User: How can a binder grip a site that mixes charged and polar side chains with a few hydrophobic ones, spread over a helix, loops and strands? The target is the cobalamin biosynthesis protein CbiX from Bacillota, and the binder is a nanobody, numbered sequentially along its chain.

Target: MKKGLMILAHGSKVDETDQIMTKYLEAVSASVNYDQVEKAYLQMMLPSVEMAFLKFHEMNVRDLTILPFFIFNGNHIRMDIPAKLEEMTQLYPEVKIRLLENIGFDQKMADLIIERVAI

Starting nanobody: QVQLQESGGGSVQAGGSLKLSCAASGRTSSIDIFGWFRQAPGQDREFVATINWGGKTIYADSVKGRFTISRDNAKNTGYLQMNSLKPEDTAVYYCAAIKIGLSPGEVNTTYWGQGTQVTVSS

Here is the predicted structure of the unmutated complex.
């Protein structure tokens, strides 16, 4: 059974967002044990969640893990992600989906801040 | 924890009709999505149709216009009306009942039926 990883971001109209996501995707793909790793955006950027699901399905991924690449949860995330994943389940009912917790607080993120602000 | 009772399979001549049923029991708080799949000998399992709680339907192109998926939410039962059957519809048909979670973890939990044989003769 092929395993997929979706790194899910909000999206923005600023091209730099996708450049940063691409760097993370490349770094993560090199170091994880998944058959396919894709980025996806909830809005404003491509690939959309729908496009990423189609690509996973075409590559015979049937076990999909989704990481919401957010620090903060808003109403957007709390409501829109589950609703979108229900739609995807109806379109691709043979795909098993596991949703991870968003990034939120992590000491490694706090350590990065500490490093950046050091004088 | 959800048990599925499939019924309605059998043999029919080409051009005939069959209606499949899939009754869910056990943990019968709402089934979010009912689906039907089929598998012919030597083939991969093929998507046929899904229906969500609100009645939105999705069909495989090969069955559009001939098959109708429906559900009775009060009976927690899904149905597949199959009309204008062709020999290529011959397969074991599997019901899927899918529950959707709202929190991190498993998003979709799928319960499968045992399968029911549909045979369409020329």
């Amino acid at each position: 059974m092929k395993k997929g990883l979706m790194i899910l971001a909000h999206g923005s109209k600023v091209d730099e967002t996708d450049q940063i996501m691409t760097k993370y995707l490349e770094a993560v793909s090199a170091s994880v044990n998944y058959d396919q790793v894709e980025k996806a955006y909830l809005q404003m950027m491509l690939p959309s969640v729908e496009m990423a699901f189609l690509k996973f399905h075409e590559m015979n991924v049937r076990d999909l893990t989704i990481l919401p690449f957010f620090i903060f949860n808003g109403n957007h995330i709390r409501m829109d992600i589950p609703a979108k994943l229900e739609e995807m389940t109806q379109l691709y009912p043979e795909v098993k989906i596991r949703l991870l917790e968003n990034i939120g607080f992590d000491q490694k993120m706090a350590d990065l801040i500490i490093e950046r602000v050091a004088i | 924890q959800v048990q599925l009772q499939e019924s309605g399979g059998g043999s029919v001549q080409a051009g005939g009709s069959l209606k499949l049923s899939c009754a869910a029991s056990g943990r019968t708080s709402s089934i979010d999505i009912f689906g039907w799949f089929r598998q012919a000998p030597g083939q991969d399992r093929e998507f046929v149709a899904t229906i969500n709680w609100g009645g939105k339907t999705i069909y495989a192109d090969s069955v559009k216009g001939r098959f109708t998926i429906s559900r009775d939410n009060a009976k927690n039962t899904g149905y597949l009306q199959m009309n204008s059957l062709k020999p290529e519809d011959t397969a074991v048909y599997y019901c899927a009942a899918i529950k959707i979670g709202l929190s991190p973890g498993e998003v979709n939990t799928t319960y499968w039926g045992q399968g029911t044989q549909v045979t369409v003769s020329s």

Advisor: It has to pair polar groups while covering nonpolar surface. Here CDR1 and CDR2 meet the target helix around T89 and Q90, framework residues cover target P93, and CDR3 forms backbone hydrogen bonds with target strand residues I97 and L99. Every structure and binding outcome here is a prediction from a modelled interface, not a measurement.

User: What does V107→L do in the binder's CDR3?

Advisor: Predicted affinity is lower. Valine touches target L85, I97 and L99. Leucine keeps the backbone bond to I97 but loses L99, suggesting a poorer fit. The starting design remains the template, the best so far, on which each candidate is built.

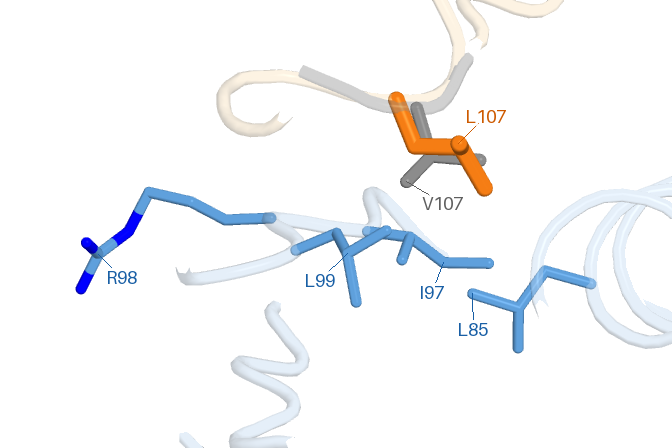
V107→L, with the old side chain gray, the new one orange, and target L85, I97 and L99 blue. Dashes in these pictures mark polar contacts in a single prediction; the discussion ignores those that don't recur across predictions.

User: And V107→Y?

Advisor: This candidate scores below the template. Tyrosine lies against target D63, K96, I97 and R98, hydrogen bonding to D63 and R98. Although other bonds form too, binder F47 and T50 lose target P93, and binder F37 loses target E94, which may outweigh the gains.

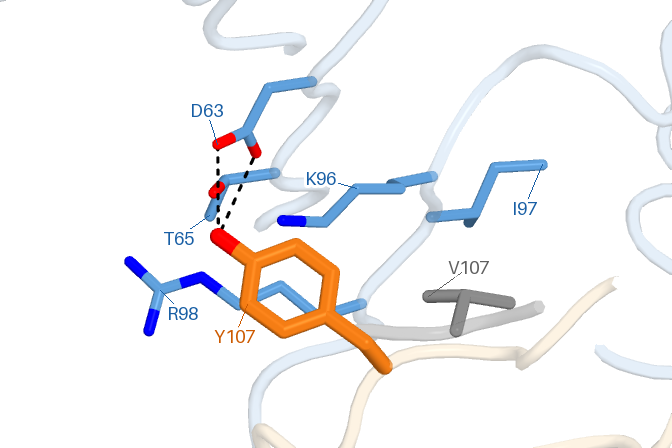
V107→Y near target D63, K96 and R98, with the old binder overlaid on the new pose.

User: What about I98→N, also in CDR3?

Advisor: The predicted effect is strongly negative. Isoleucine rests on target T89 and P93, a patch that a polar amide probably suits less well. The candidate has no reliable placement, so its contacts are unknown.

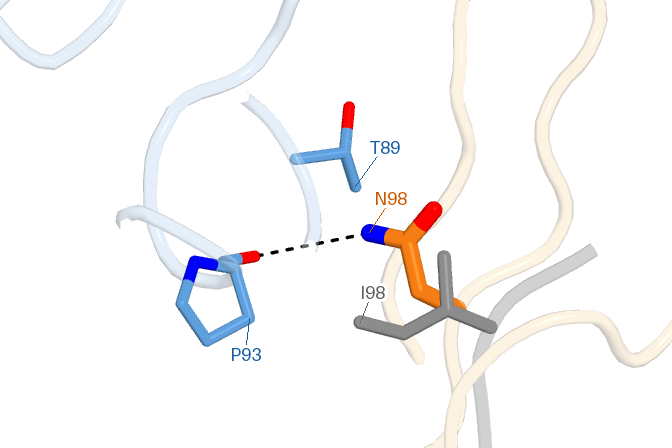
I98→N beside target T89 and P93.

User: How does N52→I fare in CDR2?

Advisor: It scores far below the template. Asparagine sits against target Q90, and with isoleucine the binding geometry is uncertain. The glutamine's amide may need a polar neighbor here.

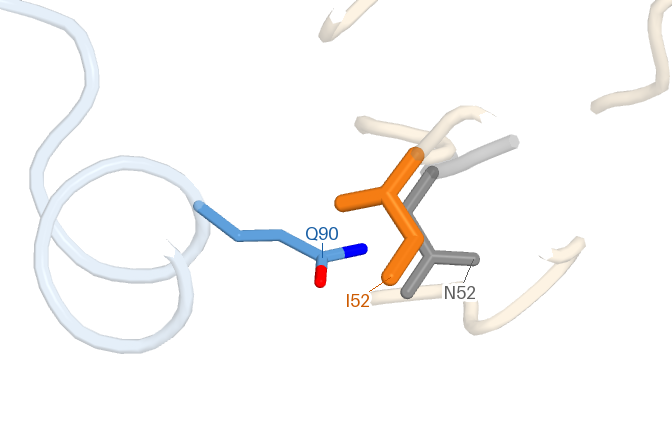
N52→I beside target Q90.

User: Suppose T50→Y in CDR2 comes with L102→F in CDR3?

Advisor: Predicted affinity is much lower, and no dependable complex emerges. Binder T50 hydrogen bonds to the backbone of target Q90 and touches P93, while binder L102 has no stable contact. Tyrosine could crowd that spot, but the two effects cannot be separated.

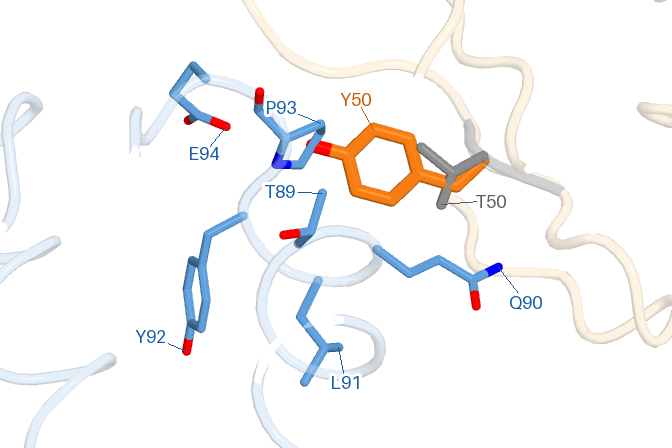
T50→Y overlaid on the earlier pose, near target Q90 and P93.

User: What happens with I58→L in CDR2?

Advisor: The candidate falls far below the template. Isoleucine lies against target Q90 and L91, whereas the leucine version cannot be placed with confidence. The two are equal in size, so branching may matter.

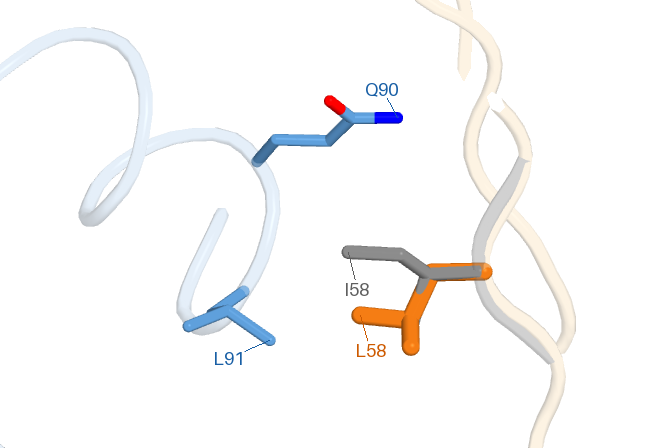
I58→L overlaid on the earlier pose, near target Q90 and L91.

User: And V107→W?

Advisor: Predicted affinity is higher. Tryptophan keeps valine's contacts with target L85 and I97, gives up L99, reaches P82 and E86, and hydrogen bonds to T89. Its broad ring plausibly repays the contacts that binder I100 and N108 lose nearby. W107 joins the template.

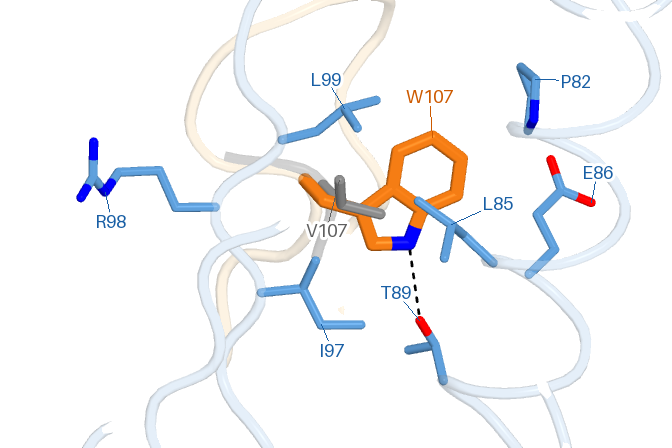
V107→W among target P82, L85, E86, T89 and I97.

User: What does T50→L do on that template?

Advisor: It has a large negative predicted effect, leaving no trustworthy pose. Leucine cannot make threonine's hydrogen bond to the target Q90 backbone, and its extra bulk may fit poorly beside P93.

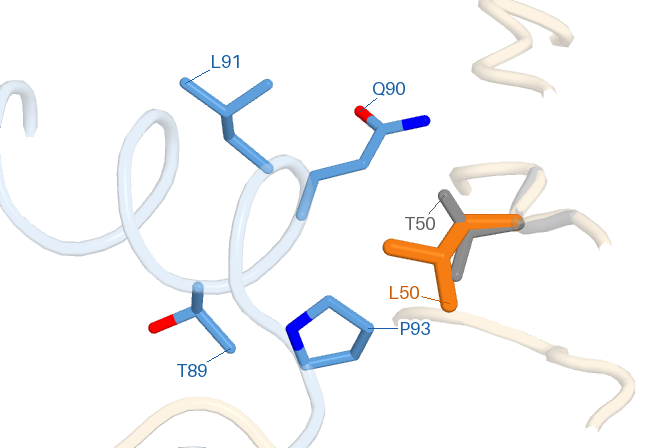
T50→L overlaid on the earlier pose, near target Q90 and P93.

User: How about I98→K with G105→E, both in CDR3?

Advisor: The pair scores far below the template, and its contacts are unresolved. Lysine brings charge to where isoleucine covers target T89 and P93. Glutamate replaces a flexible glycine whose backbone bonds to target L99. Either could be responsible.

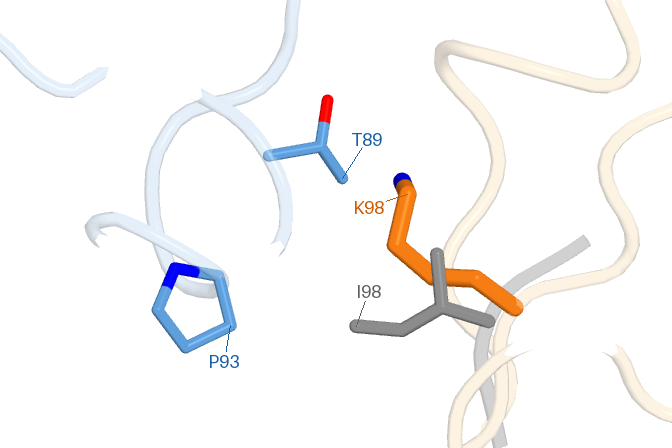
I98→K overlaid on the earlier pose, near target T89 and P93.

User: What follows from I51→P in CDR2?

Advisor: Predicted affinity is far lower, with no clear docking arrangement. Isoleucine only grazes target Q90, so lost contact explains little. Proline restricts the backbone and removes its amide hydrogen, possibly disturbing binder neighbors T50 and N52.

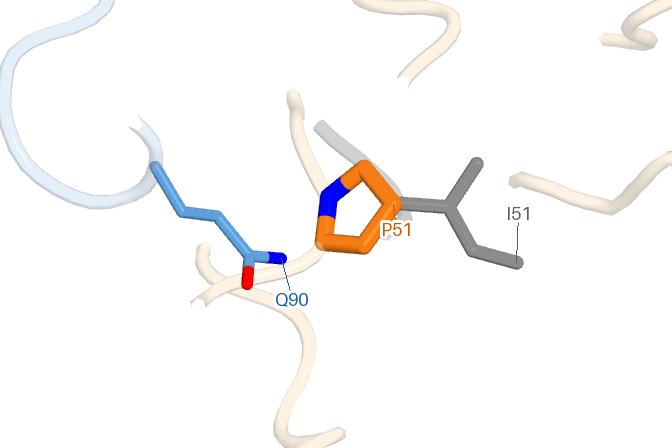
I51→P overlaid on the earlier pose, near target Q90.

User: And I98→M?

Advisor: The predicted effect is sharply negative, and the pose is uncertain. Methionine is nonpolar too, so hydrophobicity alone seems insufficient. Target T89 and P93 may favor isoleucine's compact, branched shape.

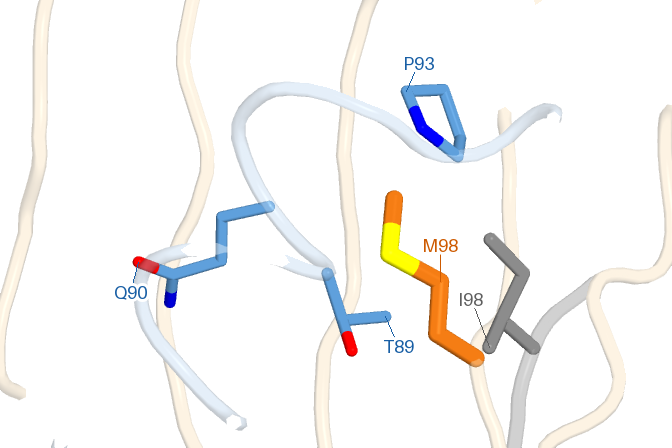
I98→M beside target T89, Q90 and P93.

User: What does L102→R change?

Advisor: This candidate scores above the template. Neither side chain holds a lasting target contact, so the cause is unclear. Elsewhere, binder W107 leaves target P82 and L85 and now lies against D63, L64, K96, I97 and R98, while binder E106 loses its salt bridge to target K96. The benefit may come indirectly, through CDR3's arrangement. R102 is carried forward.

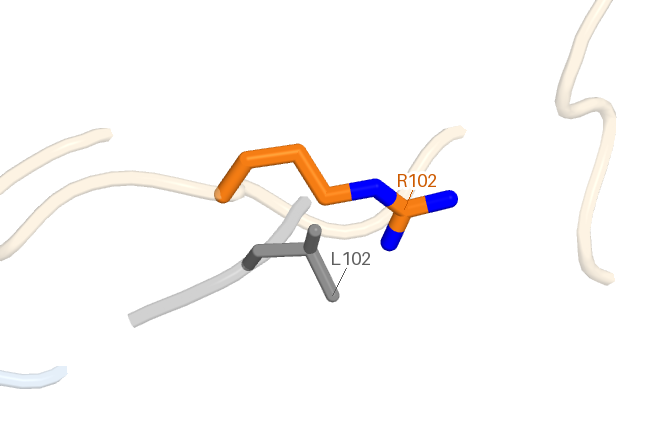
L102→R, with no target residue near enough to draw.

User: What if W53→L in CDR2 accompanies W107→V?

Advisor: Predicted affinity is much lower. Binder position 53 has no consistent contact before or after. Valine at 107 retains target K96, I97 and R98 but misses D63 and L64, a plausible cost, though this pair cannot assign the blame.

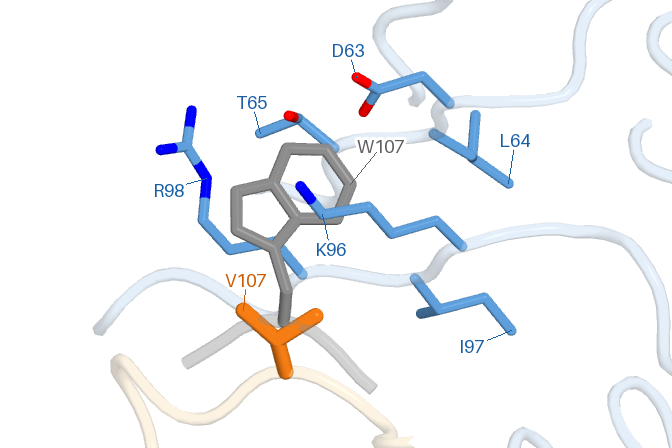
W107→V near target D63, L64, K96, I97 and R98.

User: How does I33→V fare in CDR1?

Advisor: It scores far below the template. Isoleucine spans target T89 and Q90, while valine, one carbon smaller, reaches only Q90. That bit of helix coverage appears important.

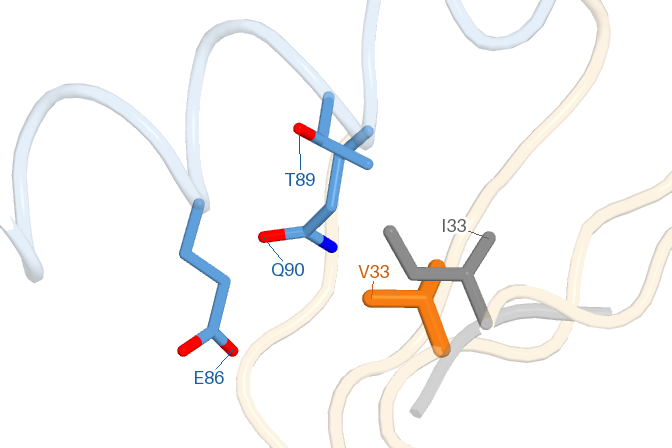
I33→V beside target E86, T89 and Q90.

User: And W107→V alone?

Advisor: The predicted effect is strongly negative, so this reversal is harmful even with binder W53 intact. No reliable pose remains, but valine presumably cannot cover the stretch of target strands that tryptophan does.

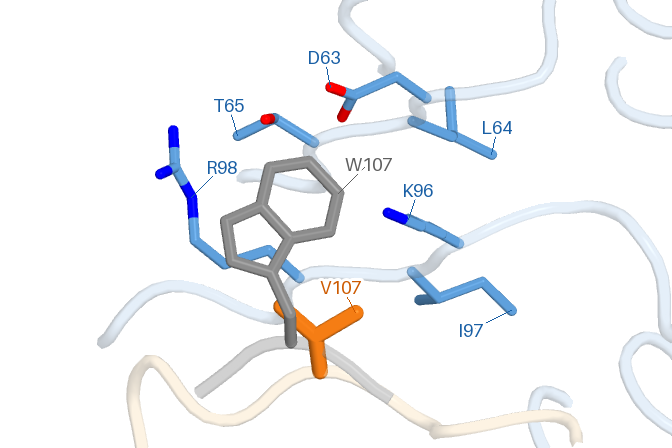
W107→V alone, beside target D63, L64 and K96 through R98.

User: What about W107→K?

Advisor: Predicted affinity is far lower, and the new contacts cannot be established. Lysine could in principle pair with target D63, but it lacks the flat ring and would bring positive charge near target K96 and R98.

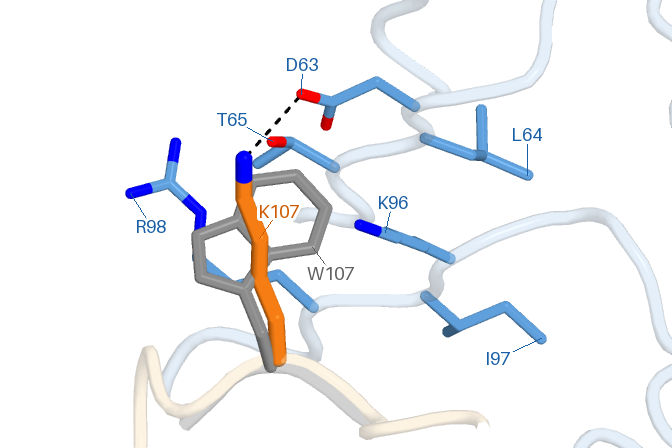
W107→K near target D63, K96 and R98.

User: What do T50→N and I58→Y do together?

Advisor: Their predicted effect is positive. Asparagine keeps the bond to the target Q90 backbone and adds one to its side chain, while tyrosine preserves contact with target Q90 and L91. Binder positions 50 and 98 both lose target P93, and binder D32 comes near the like-charged target E86. Fuller pairing of Q90 may outweigh those costs, but neither substitution can take sole credit. Both enter the template.

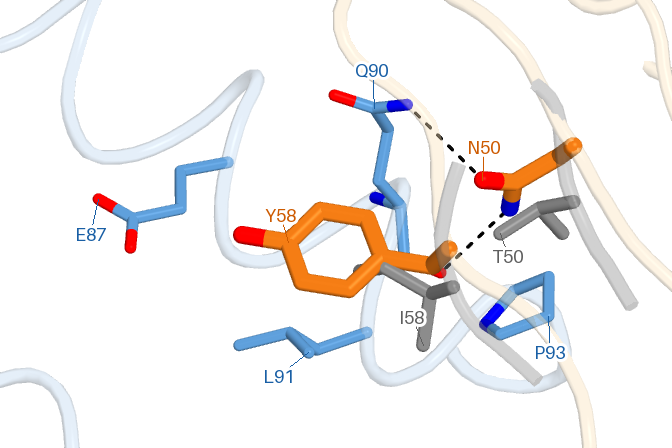
T50→N and I58→Y near target E87, Q90, L91 and P93.

User: Which design comes out best overall?

Advisor: The one carrying T50→N, I58→Y, L102→R and V107→W. Its predicted affinity is far higher than the starting design's, and its interface is modelled with confidence.

Final nanobody: QVQLQESGGGSVQAGGSLKLSCAASGRTSSIDIFGWFRQAPGQDREFVANINWGGKTYYADSVKGRFTISRDNAKNTGYLQMNSLKPEDTAVYYCAAIKIGRSPGEWNTTYWGQGTQVTVSS

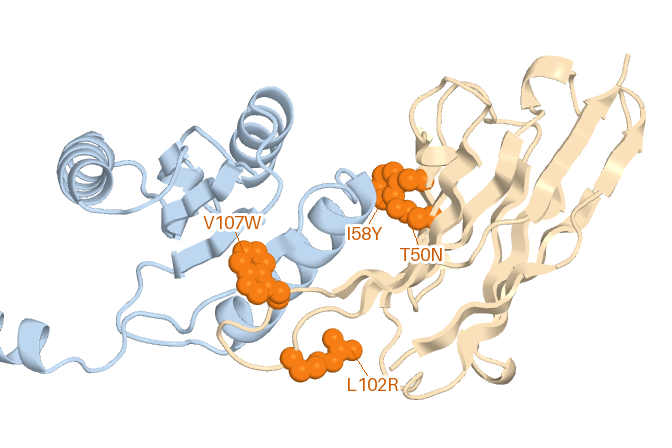
The final complex, with the target pale blue, the binder pale orange and the substituted side chains as orange spheres.

User: So what does this target want from a binder?

Advisor: At the helix, the predictions favor small polar partners for target Q90, supplied by binder N50 and N52, with Y58 alongside, although N50 and Y58 are supported only as a pair. They favor isoleucine at binder 33 and 98 against target T89, while binder F37 and F47 cover target P93.

At the strands, they favor tryptophan at binder 107, flanked by backbone bonds from binder G105 and N108 to target L99 and I97. Arginine is preferred to leucine at binder 102, without a steady contact to explain it.

They argue against leucine at binder 50 or 58, proline at 51, isoleucine at 52, shortening 33, and polar or flexible replacements at 98. At 107, even aromatic tyrosine falls short, so shape appears to count as much as chemical class.